The binder covered a surface of a DUF4292 domain-containing protein made up of arginine-rich strands, an adjoining loop, and a helical stretch bearing both charged and nonpolar side chains. All structures and binding changes described here came from computational prediction, and none was observed in an experiment.

Target sequence: MSTTAIVTGCGADSGERSGLMVGLLLLGLASSGIAGDQARTLPRAFQKAQLGMALGELMRLKPDLAKSRRLNLATESLSTTPTDPYLQRIVYRLHTGTLYEIEIRYRPDRLLYGVSGLLSRLKGSYGQPTVDRVEELDLDSGDLHRRRTVWQDAQTRITLLEREYFHDGNKALELTLTLTDLELVRLRDLAQDEQVQRKMQEIPIPLSDMELSPGRGARAGVDG

The starting design, an 85-residue minibinder with three helices: ETLIEQLERILQKLYDLTEDDNGDDMAENLIDEFRFLHRELQQRMGELSPEERRRLRQMYEEVQLLANYFDRRRRRRDDDDDDDD

Here is the predicted structure of the unmutated complex.
């Protein structure tokens, strides 16, 4: 293995389809050259797109995003179809022109060692998750299997979300890895909360529930 | 019951859960159910009237609002539960 492989690791372990696993860990995610210590530092970038990046910088990095721009409730979303065969789509979310979230959608059938292999590599890189929860849910219209694995520090949340949904004899599978800036998402939440309150006042919502007494407690206190 | 009627019922349940302090887990489940059924119906968009297509887009937007609301509510509870109780 050449020393240059440590920079991004691509191709250094040229195990070809093992390159898929290396690519998944190195999909622009930063890594430390110090074994074991990097488990404490969560990545804030993917393929050079960095959380906190301004919209203009992101568009210079990935010019194709300009065609995909959507605005919804103080959030801008941009997306791309990457050339990587194991990736389906990358979604970038911005608040006030600042990137706060990167959602990476995998093609799970293209992963060499499947979802469990990806999860094993992520645990090796990030350490023990703060949440690792598996649920089997019998919903009205179908059955949902959901696994949610979360690593979080003071600035960054990384979420791996696996979902299988069985409905009408068919199966749908989704696998996403999401990088989120916690401070920026709080700022987005505050802005969206005001915007949602205005829209809910415009939408006829049944008021047959009791508006009550001082608690008005039918509405739990949602602090901005 | 058509798919669009199922989506309407799920949306109504989500609104009802905004009044339920213990409804966060159920809301997450209903949001996932909605999104999967919505994707299925989008594959059949040609079978919908223009009015039904508008309603489908509106419901999707409302679910996104509710998803953010429940996410923010859960974050607030996690922060408030540290030392206050």
């Amino acid at each position: 293995m050449s020393t240059t492989a440590i920079v991004t690791g691509c191709g250094a372990d040229s195990g070809e389809r093992s390159g898929l696993m290396v690519g998944l860990l190195l999909l622009g995610l930063a890594s430390s050259g110090i074994a074991g210590d990097q488990a404490r530092t969560l990545p804030r970038a993917f393929q050079k797109a960095q959380l906190g990046m301004a919209l203009g910088e992101l568009m210079r990095l990935k010019p194709d995003l300009a065609k995909s721009r959507r605005l919804n409730l103080a959030t801008e979303s941009l997306s791309t179809t990457p050339t990587d065969p194991y990736l389906q789509r990358i979604v970038y979310r911005l608040h006030t022109g600042t990137l706060y979230e990167i959602e990476i959608r995998y093609r799970p059938d293209r992963l060499l060692y499947g979802v469990s292999g990806l999860l094993s590599r992520l645990k090796g890189s990030y350490g023990q998750p703060t949440v690792d929860r598996v649920e089997e849910l019998d919903l009205d219209s179908g059955d949902l299997h959901r696994r949610r694995t979360v690593w979080q520090d003071a600035q960054t949340r990384i979420t791996l979300l696996e979902r299988e949904y069985f409905h009408d004899g068919n199966k749908a599978l989704e696998l996403t890895l999401t990088l989120t800036d916690l401070e920026l998402v709080r700022l987005r939440d505050l802005a969206q909360d005001e915007q949602v309150q205005r829209k809910m006042q415009e939408i006829p919502i049944p008021l047959s529930d009791m508006e009550l007494s001082p608690g008005r407690g039918a509405r739990a206190g949602v602090d901005g | 019951e058509t798919l669009i009627e199922q989506l309407e019922r799920i949306l109504q349940k989500l609104y009802d859960l905004t009044e339920d302090d213990n409804g966060d887990d159920m809301a997450e489940n209903l949001i996932d159910e909605f999104r999967f059924l919505h994707r299925e119906l989008q594959q059949r968009m040609g079978e919908l009237s223009p009015e039904e297509r508008r309603r489908l887009r509106q419901m999707y937007e409302e679910v996104q609002l509710l998803a953010n609301y429940f996410d923010r509510r859960r974050r607030r509870r996690d922060d408030d539960d540290d030392d206050d109780d």

Each variant was built on the best design so far, called the reference, and compared with it.

## Variant 1: L3F and N29H

L3F with N29H was flagged as probably binding far more loosely than the reference. Binder Leu3 had only grazed target His167, whereas Asn29, in helix 2, had rested against target Leu137 and hydrogen-bonded to Arg146. The variant could not be placed reliably on the target. Losing the asparagine's contacts was a plausible cause, but the mutations were not separated.

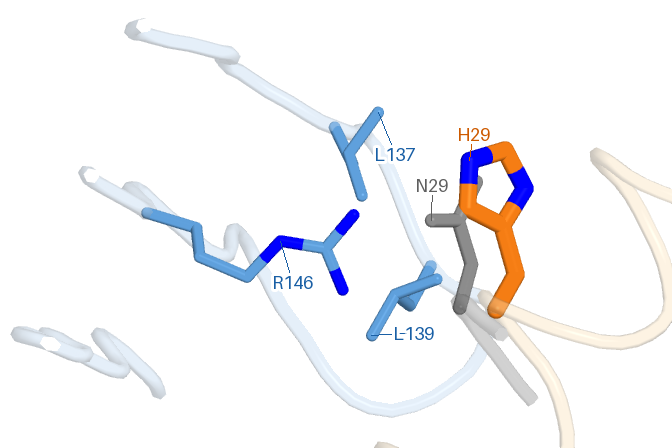
Binder N29H beside target Leu137, Leu139 and Arg146, with the old side chain gray, the new one orange and target residues blue. Only one of the repeated predictions is pictured each time, with dashes for its possible hydrogen bonds; the discussion ignores those that don't recur across predictions.

## Variant 2: E33K and E61I

Swapped into the reference, E33K and E61I severely impaired predicted binding. Binder Glu33, in helix 2, had touched target Leu139 and hydrogen-bonded to the side chain and backbone of Ser141, while binder Glu61, in helix 3, had no lasting partner. No dependable binding arrangement emerged. Lysine cannot accept hydrogen bonds as glutamate does, which may have mattered here.

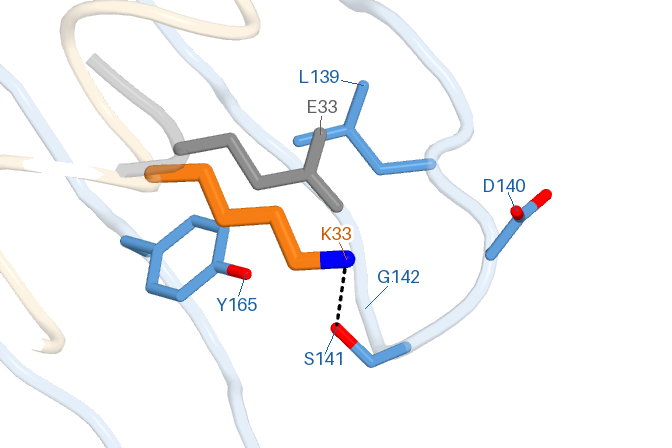
Binder E33K with target Leu139, Asp140, Ser141, Gly142 and Tyr165.

## Variant 3: L37F and E61H

Set against the reference, the variant carrying L37F and E61H was far inferior in computed binding. Binder Leu37, in helix 2, had fitted against target Ser141 and His167, and the mutated binder's placement was uncertain. A phenyl ring may have been too bulky there, although a contribution from E61H could not be excluded.

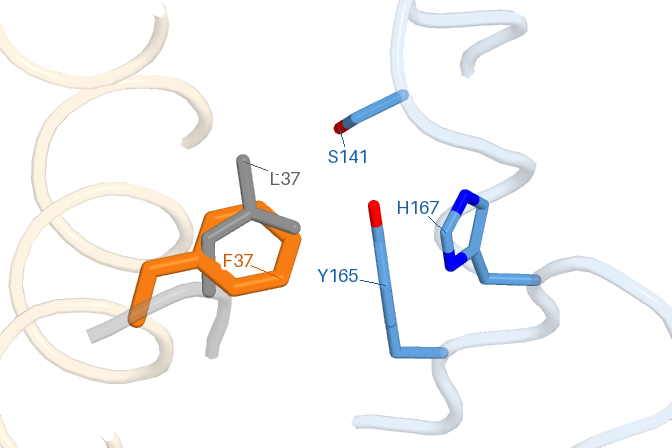
Binder L37F with target Ser141, Tyr165 and His167.

## Variant 4: E40Q and Y69L

In helices 2 and 3 of the binder, E40Q and Y69L weakened predicted binding. Binder Glu40 had hydrogen-bonded to target His167, but glutamine only brushed His167 and Asn170. The binder shifted, and its Arg39 lost close packing with target Glu174. Neither tyrosine nor leucine at binder position 69 made steady contact, yet the loss could not be assigned to either mutation alone.

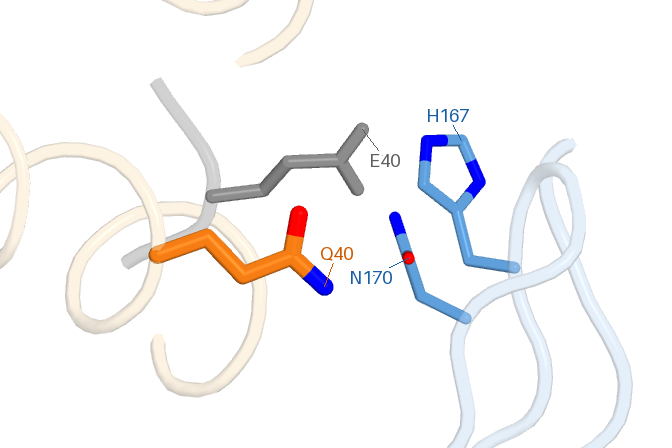
Binder E40Q with target His167 and Asn170.

## Variant 5: L65M

For L65M, the computed call was weaker binding than the reference. Binder Leu65, in helix 3, had touched target Leu73, and methionine also reached Gln192 and Val196. The binder moved and gained contacts elsewhere, but its Arg9 and Lys13 lost their salt bridges to target Asp140, and its Asn29 left target Leu137. The added packing apparently did not repay those losses.

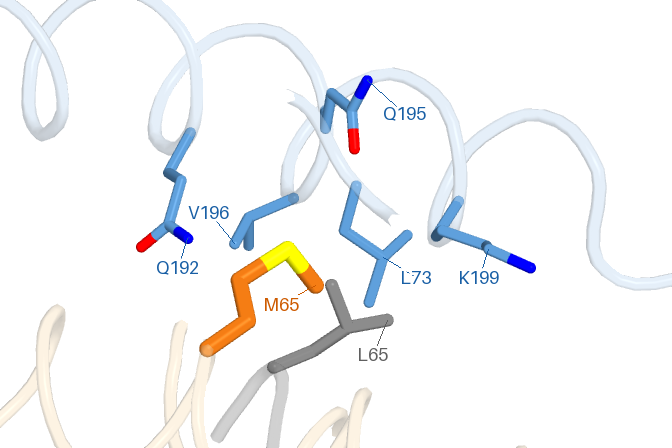
Binder L65M with target Leu73, Gln192, Gln195, Val196 and Lys199.

## Variant 6: E62H

E62H was flagged as tighter than the reference in predicted binding. Binder Glu62, in helix 3, had no steady partner, whereas histidine lay against target Ile203. A largely neutral ring probably suited that nonpolar side chain better than a carboxylate did.

The binder also repositioned. Its Gln6 gained a hydrogen bond to target Ser141, and its Asn29 and Glu33 met target Leu139 and Asp140, respectively. In exchange, target Ser141 lost its side-chain hydrogen bond with binder Glu33 and its packing with binder Leu37. E62H was carried forward into the new reference.

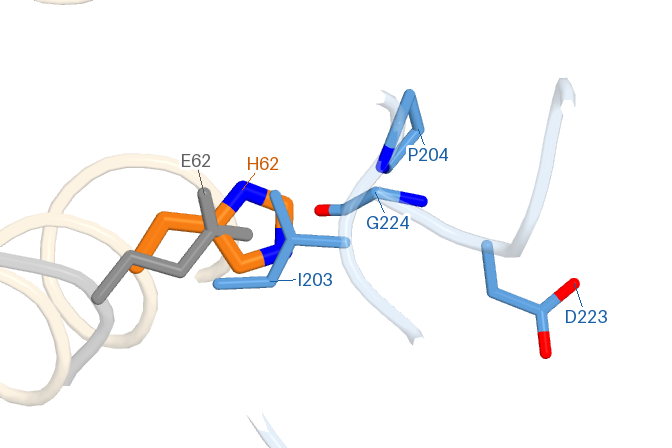
Binder E62H with target Ile203, Pro204, Asp223 and Gly224.

## Variant 7: E33K

Introduced alone into the reference, E33K severely impaired modelled binding. Binder Glu33 had hydrogen-bonded to the target backbone at Asp140, Ser141 and Gly142, and to target Tyr165. With lysine, no reliable complex was obtained. Nearby target Asp140 might seem to invite a positive charge, but the result suggested that this loop needed a hydrogen-bond acceptor more.

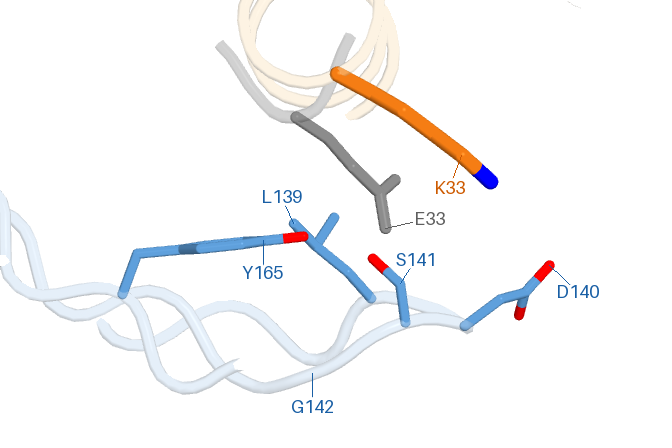
Binder E33K beside target Tyr165 and the loop from Leu139 to Gly142.

## Variant 8: E28D

Compared with the reference, E28D was far inferior in predicted binding. Binder Glu28, in helix 2, had formed salt bridges with target Arg146 and Arg148. Aspartate made only a backbone hydrogen bond with Arg146, and the binder shifted, breaking the bond from its Glu33 to target Gly142. Since the charge was unchanged, the side chain was probably too short to hold the arginines.

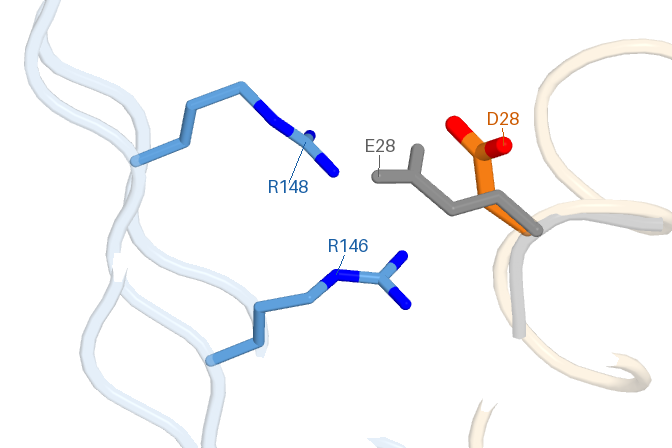
Binder E28D with target Arg146 and Arg148.

## Variant 9: N29L

The polar-to-nonpolar mutation N29L greatly weakened computed binding. Binder Asn29 had touched target Leu137 and Leu139 while hydrogen-bonding to Arg146. Leucine lay against target Leu137, Leu144 and Arg146 but could not make that bond. The binder moved, and its Glu33 lost its hold on the backbone of target Asp140. Despite the leucines around it, this position appeared to need asparagine's particular polar geometry.

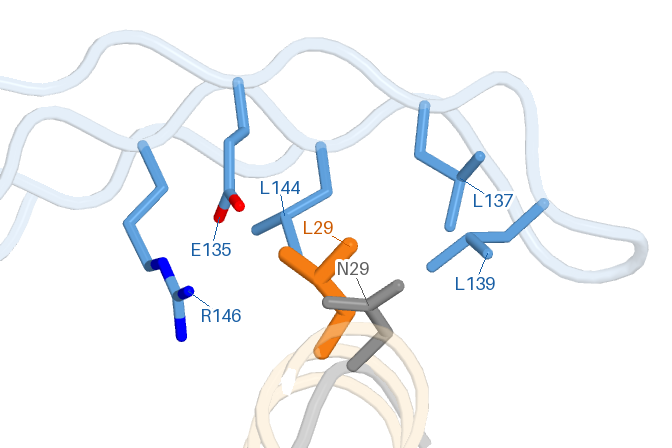
Binder N29L with target Glu135, Leu137, Leu139, Leu144 and Arg146.

## Variant 10: R75S

For R75S, the prediction was weakened binding relative to the reference. Binder Arg75, in helix 3, had touched target Val185 and formed a salt bridge with Asp189, although it lay near target Arg157 and Arg188. Serine offered only a hydrogen bond to Asp189. As the binder shifted, its His62 left target Ile203 and its Leu65 left target Lys199. The arginine's contacts seemed to outweigh the nearby repulsion.

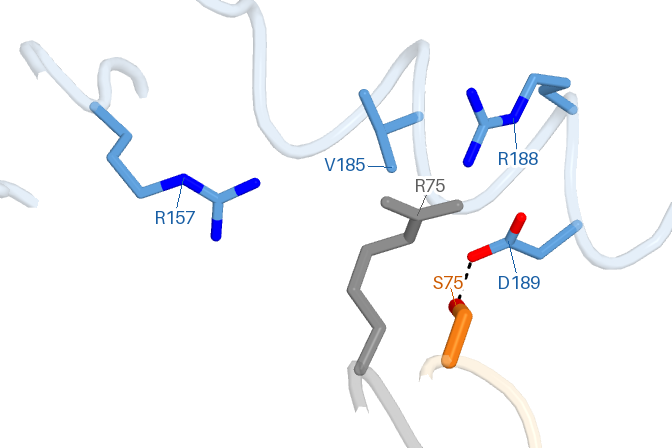
Binder R75S with target Arg157, Val185, Arg188 and Asp189.

## Variant 11: Q6N

Q6N was flagged as probably indistinguishable from the reference in modelled binding. Binder Gln6, in helix 1, had hydrogen-bonded to target Ser141 and His167. The shorter amide kept the Ser141 bond, and binder Glu40 gained one to target Asn170, so small losses and gains may have balanced. The mutation was not kept.

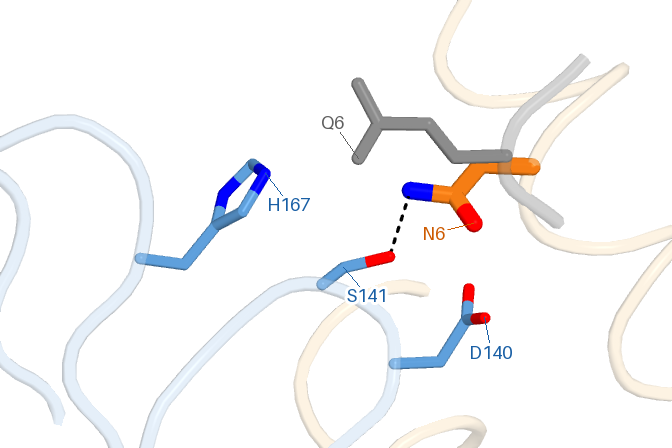
Binder Q6N with target Asp140, Ser141 and His167.

## Variant 12: E28N and E33N

Placed together in the reference, E28N and E33N severely impaired predicted binding. They removed the binder carboxylates that had engaged target Arg146 and Arg148 and the loop around target Ser141, and no trustworthy placement remained. Asparagine is both shorter and neutral, so the effects of reach and charge could not be separated, nor could those of the two positions.

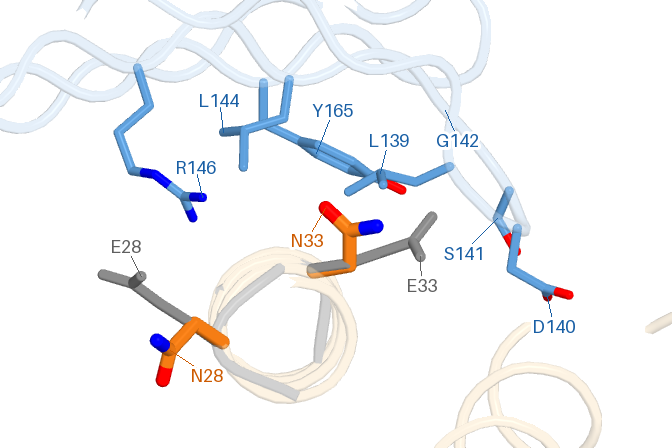
Binder E28N and E33N, laid onto the reference's pose, with target Leu139 to Gly142, Leu144, Arg146 and Tyr165.

## Variant 13: D71E and D78R

Set against the reference, D71E with D78R gave about the same computed binding. Neither helix 3 aspartate had a steady target partner, and binder Glu71 found none either. Binder Arg78 approached target Arg157, a meeting of like charges with no evident net cost. The reference stayed as it was.

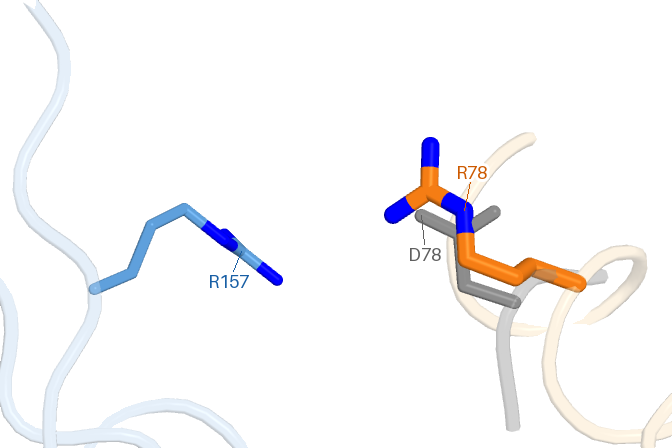
Binder D78R with target Arg157.

## Variant 14: N68I and D71E

In helix 3 of the binder, N68I and D71E strengthened predicted binding. Binder Asn68 had grazed target Leu73, and isoleucine made only glancing contact with Leu73, Gln192 and Val196. Binder Glu71 remained unpartnered. Target Val196 exchanged contact with binder Arg72 for binder Tyr69, and binder Arg75 left target Val185.

A more nonpolar face toward the target helix may have helped, but the contacts explained little, and N68I was never tried alone. Both mutations entered the new reference.

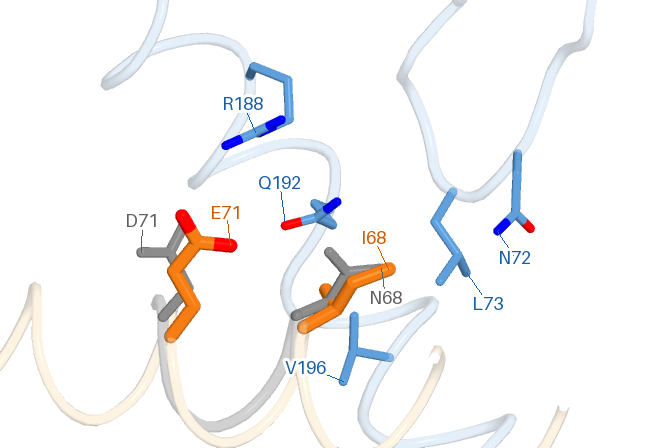
Binder N68I and D71E with target Asn72, Leu73, Arg188, Gln192 and Val196.

## Variant 15: Q6N and E40F

For Q6N with E40F, the computed call was essentially unchanged binding. Binder position 6 lost its hydrogen bonds to target Ser141 and His167. Binder position 40 traded its bond to His167 for ring packing against target Tyr165, His167, Asn170, Lys171 and Ala172. That broader contact may have offset the lost bonds, but neither mutation was retained.

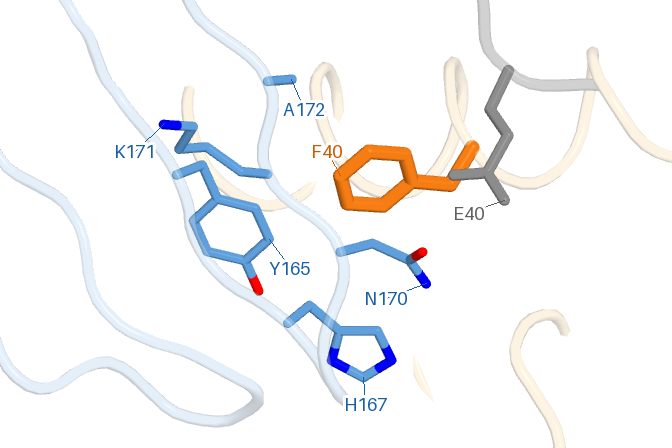
Binder E40F with target Tyr165, His167, Asn170, Lys171 and Ala172.

## Variant 16: D79E

D79E was flagged as probably no different from the reference in predicted binding. Neither acid made steady target contact from this position late in helix 3, so the extra length presumably had nothing to act on. The mutation was not carried forward.

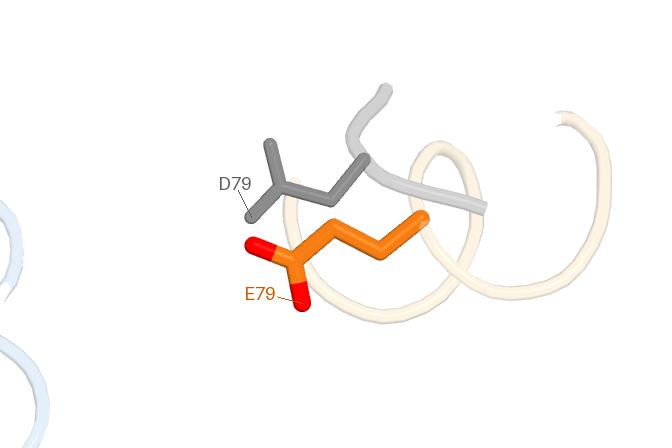
Binder D79E, with no target residue close enough to be drawn.

## Variant 17: E33F

Swapped into the reference, E33F severely impaired modelled binding. Phenylalanine lay against target Leu139, Ser141, Gly142 and Tyr165, but made none of glutamate's hydrogen bonds. The binder shifted, its Ile10 and Lys13 lost contact with target Asp140, and a new salt bridge from binder Asp25 to target Arg133 did not compensate. Filling the space beside the loop was apparently no substitute for bonding to it.

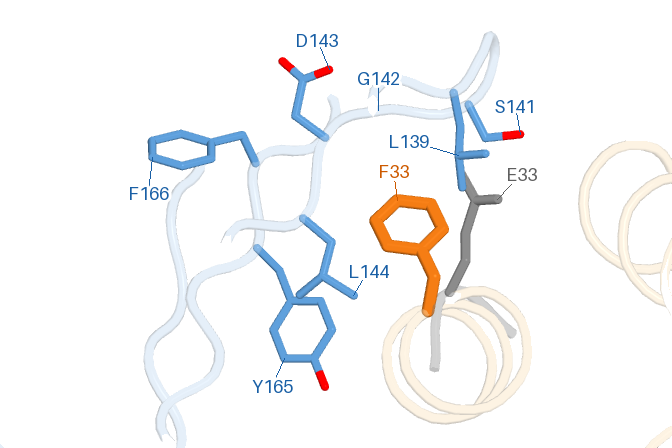
Binder E33F with target residues including Leu139, Ser141, Gly142 and Tyr165.

## The resulting design and the target's preferences

The best design overall was variant 14, which carried E62H, N68I and D71E and was predicted to bind better than the start, with a confidently modelled interface.

Final sequence: ETLIEQLERILQKLYDLTEDDNGDDMAENLIDEFRFLHRELQQRMGELSPEERRRLRQMYEHVQLLAIYFERRRRRRDDDDDDDD

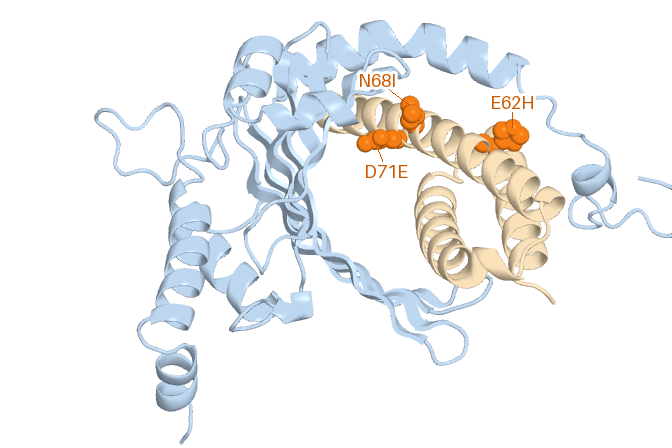
The whole final complex, with the target pale blue, the binder pale orange and the side chains changed by E62H, N68I and D71E as orange spheres.

The predictions favored a precise polar arrangement on binder helix 2: Glu28 to reach target Arg146 and Arg148, Asn29 to hydrogen-bond with target Arg146, and Glu33 to engage the target backbone from Asp140 to Gly142. Binder Asp32 paired with target Arg146 and Arg163, and binder Phe36 lay against target Tyr165, though neither was varied. Binder Leu37 looked worth keeping, on the evidence of a paired mutation only.

Along binder helix 3, they favored His62 against target Ile203, leucine over methionine at position 65, Ile68 together with Glu71, and Arg75 opposite target Asp189. In helix 1, binder Arg9 and Lys13 supplied salt bridges to target Asp140. Binder positions 6, 78 and 79 tolerated the changes tried, as did position 40 when phenylalanine accompanied Q6N.

Above all, the predictions argued against shortening binder Glu28, making Asn29 nonpolar, or putting a positive or aromatic side chain in place of Glu33. At these positions they favored polar side chains with the reach and geometry to keep the salt bridges and hydrogen bonds.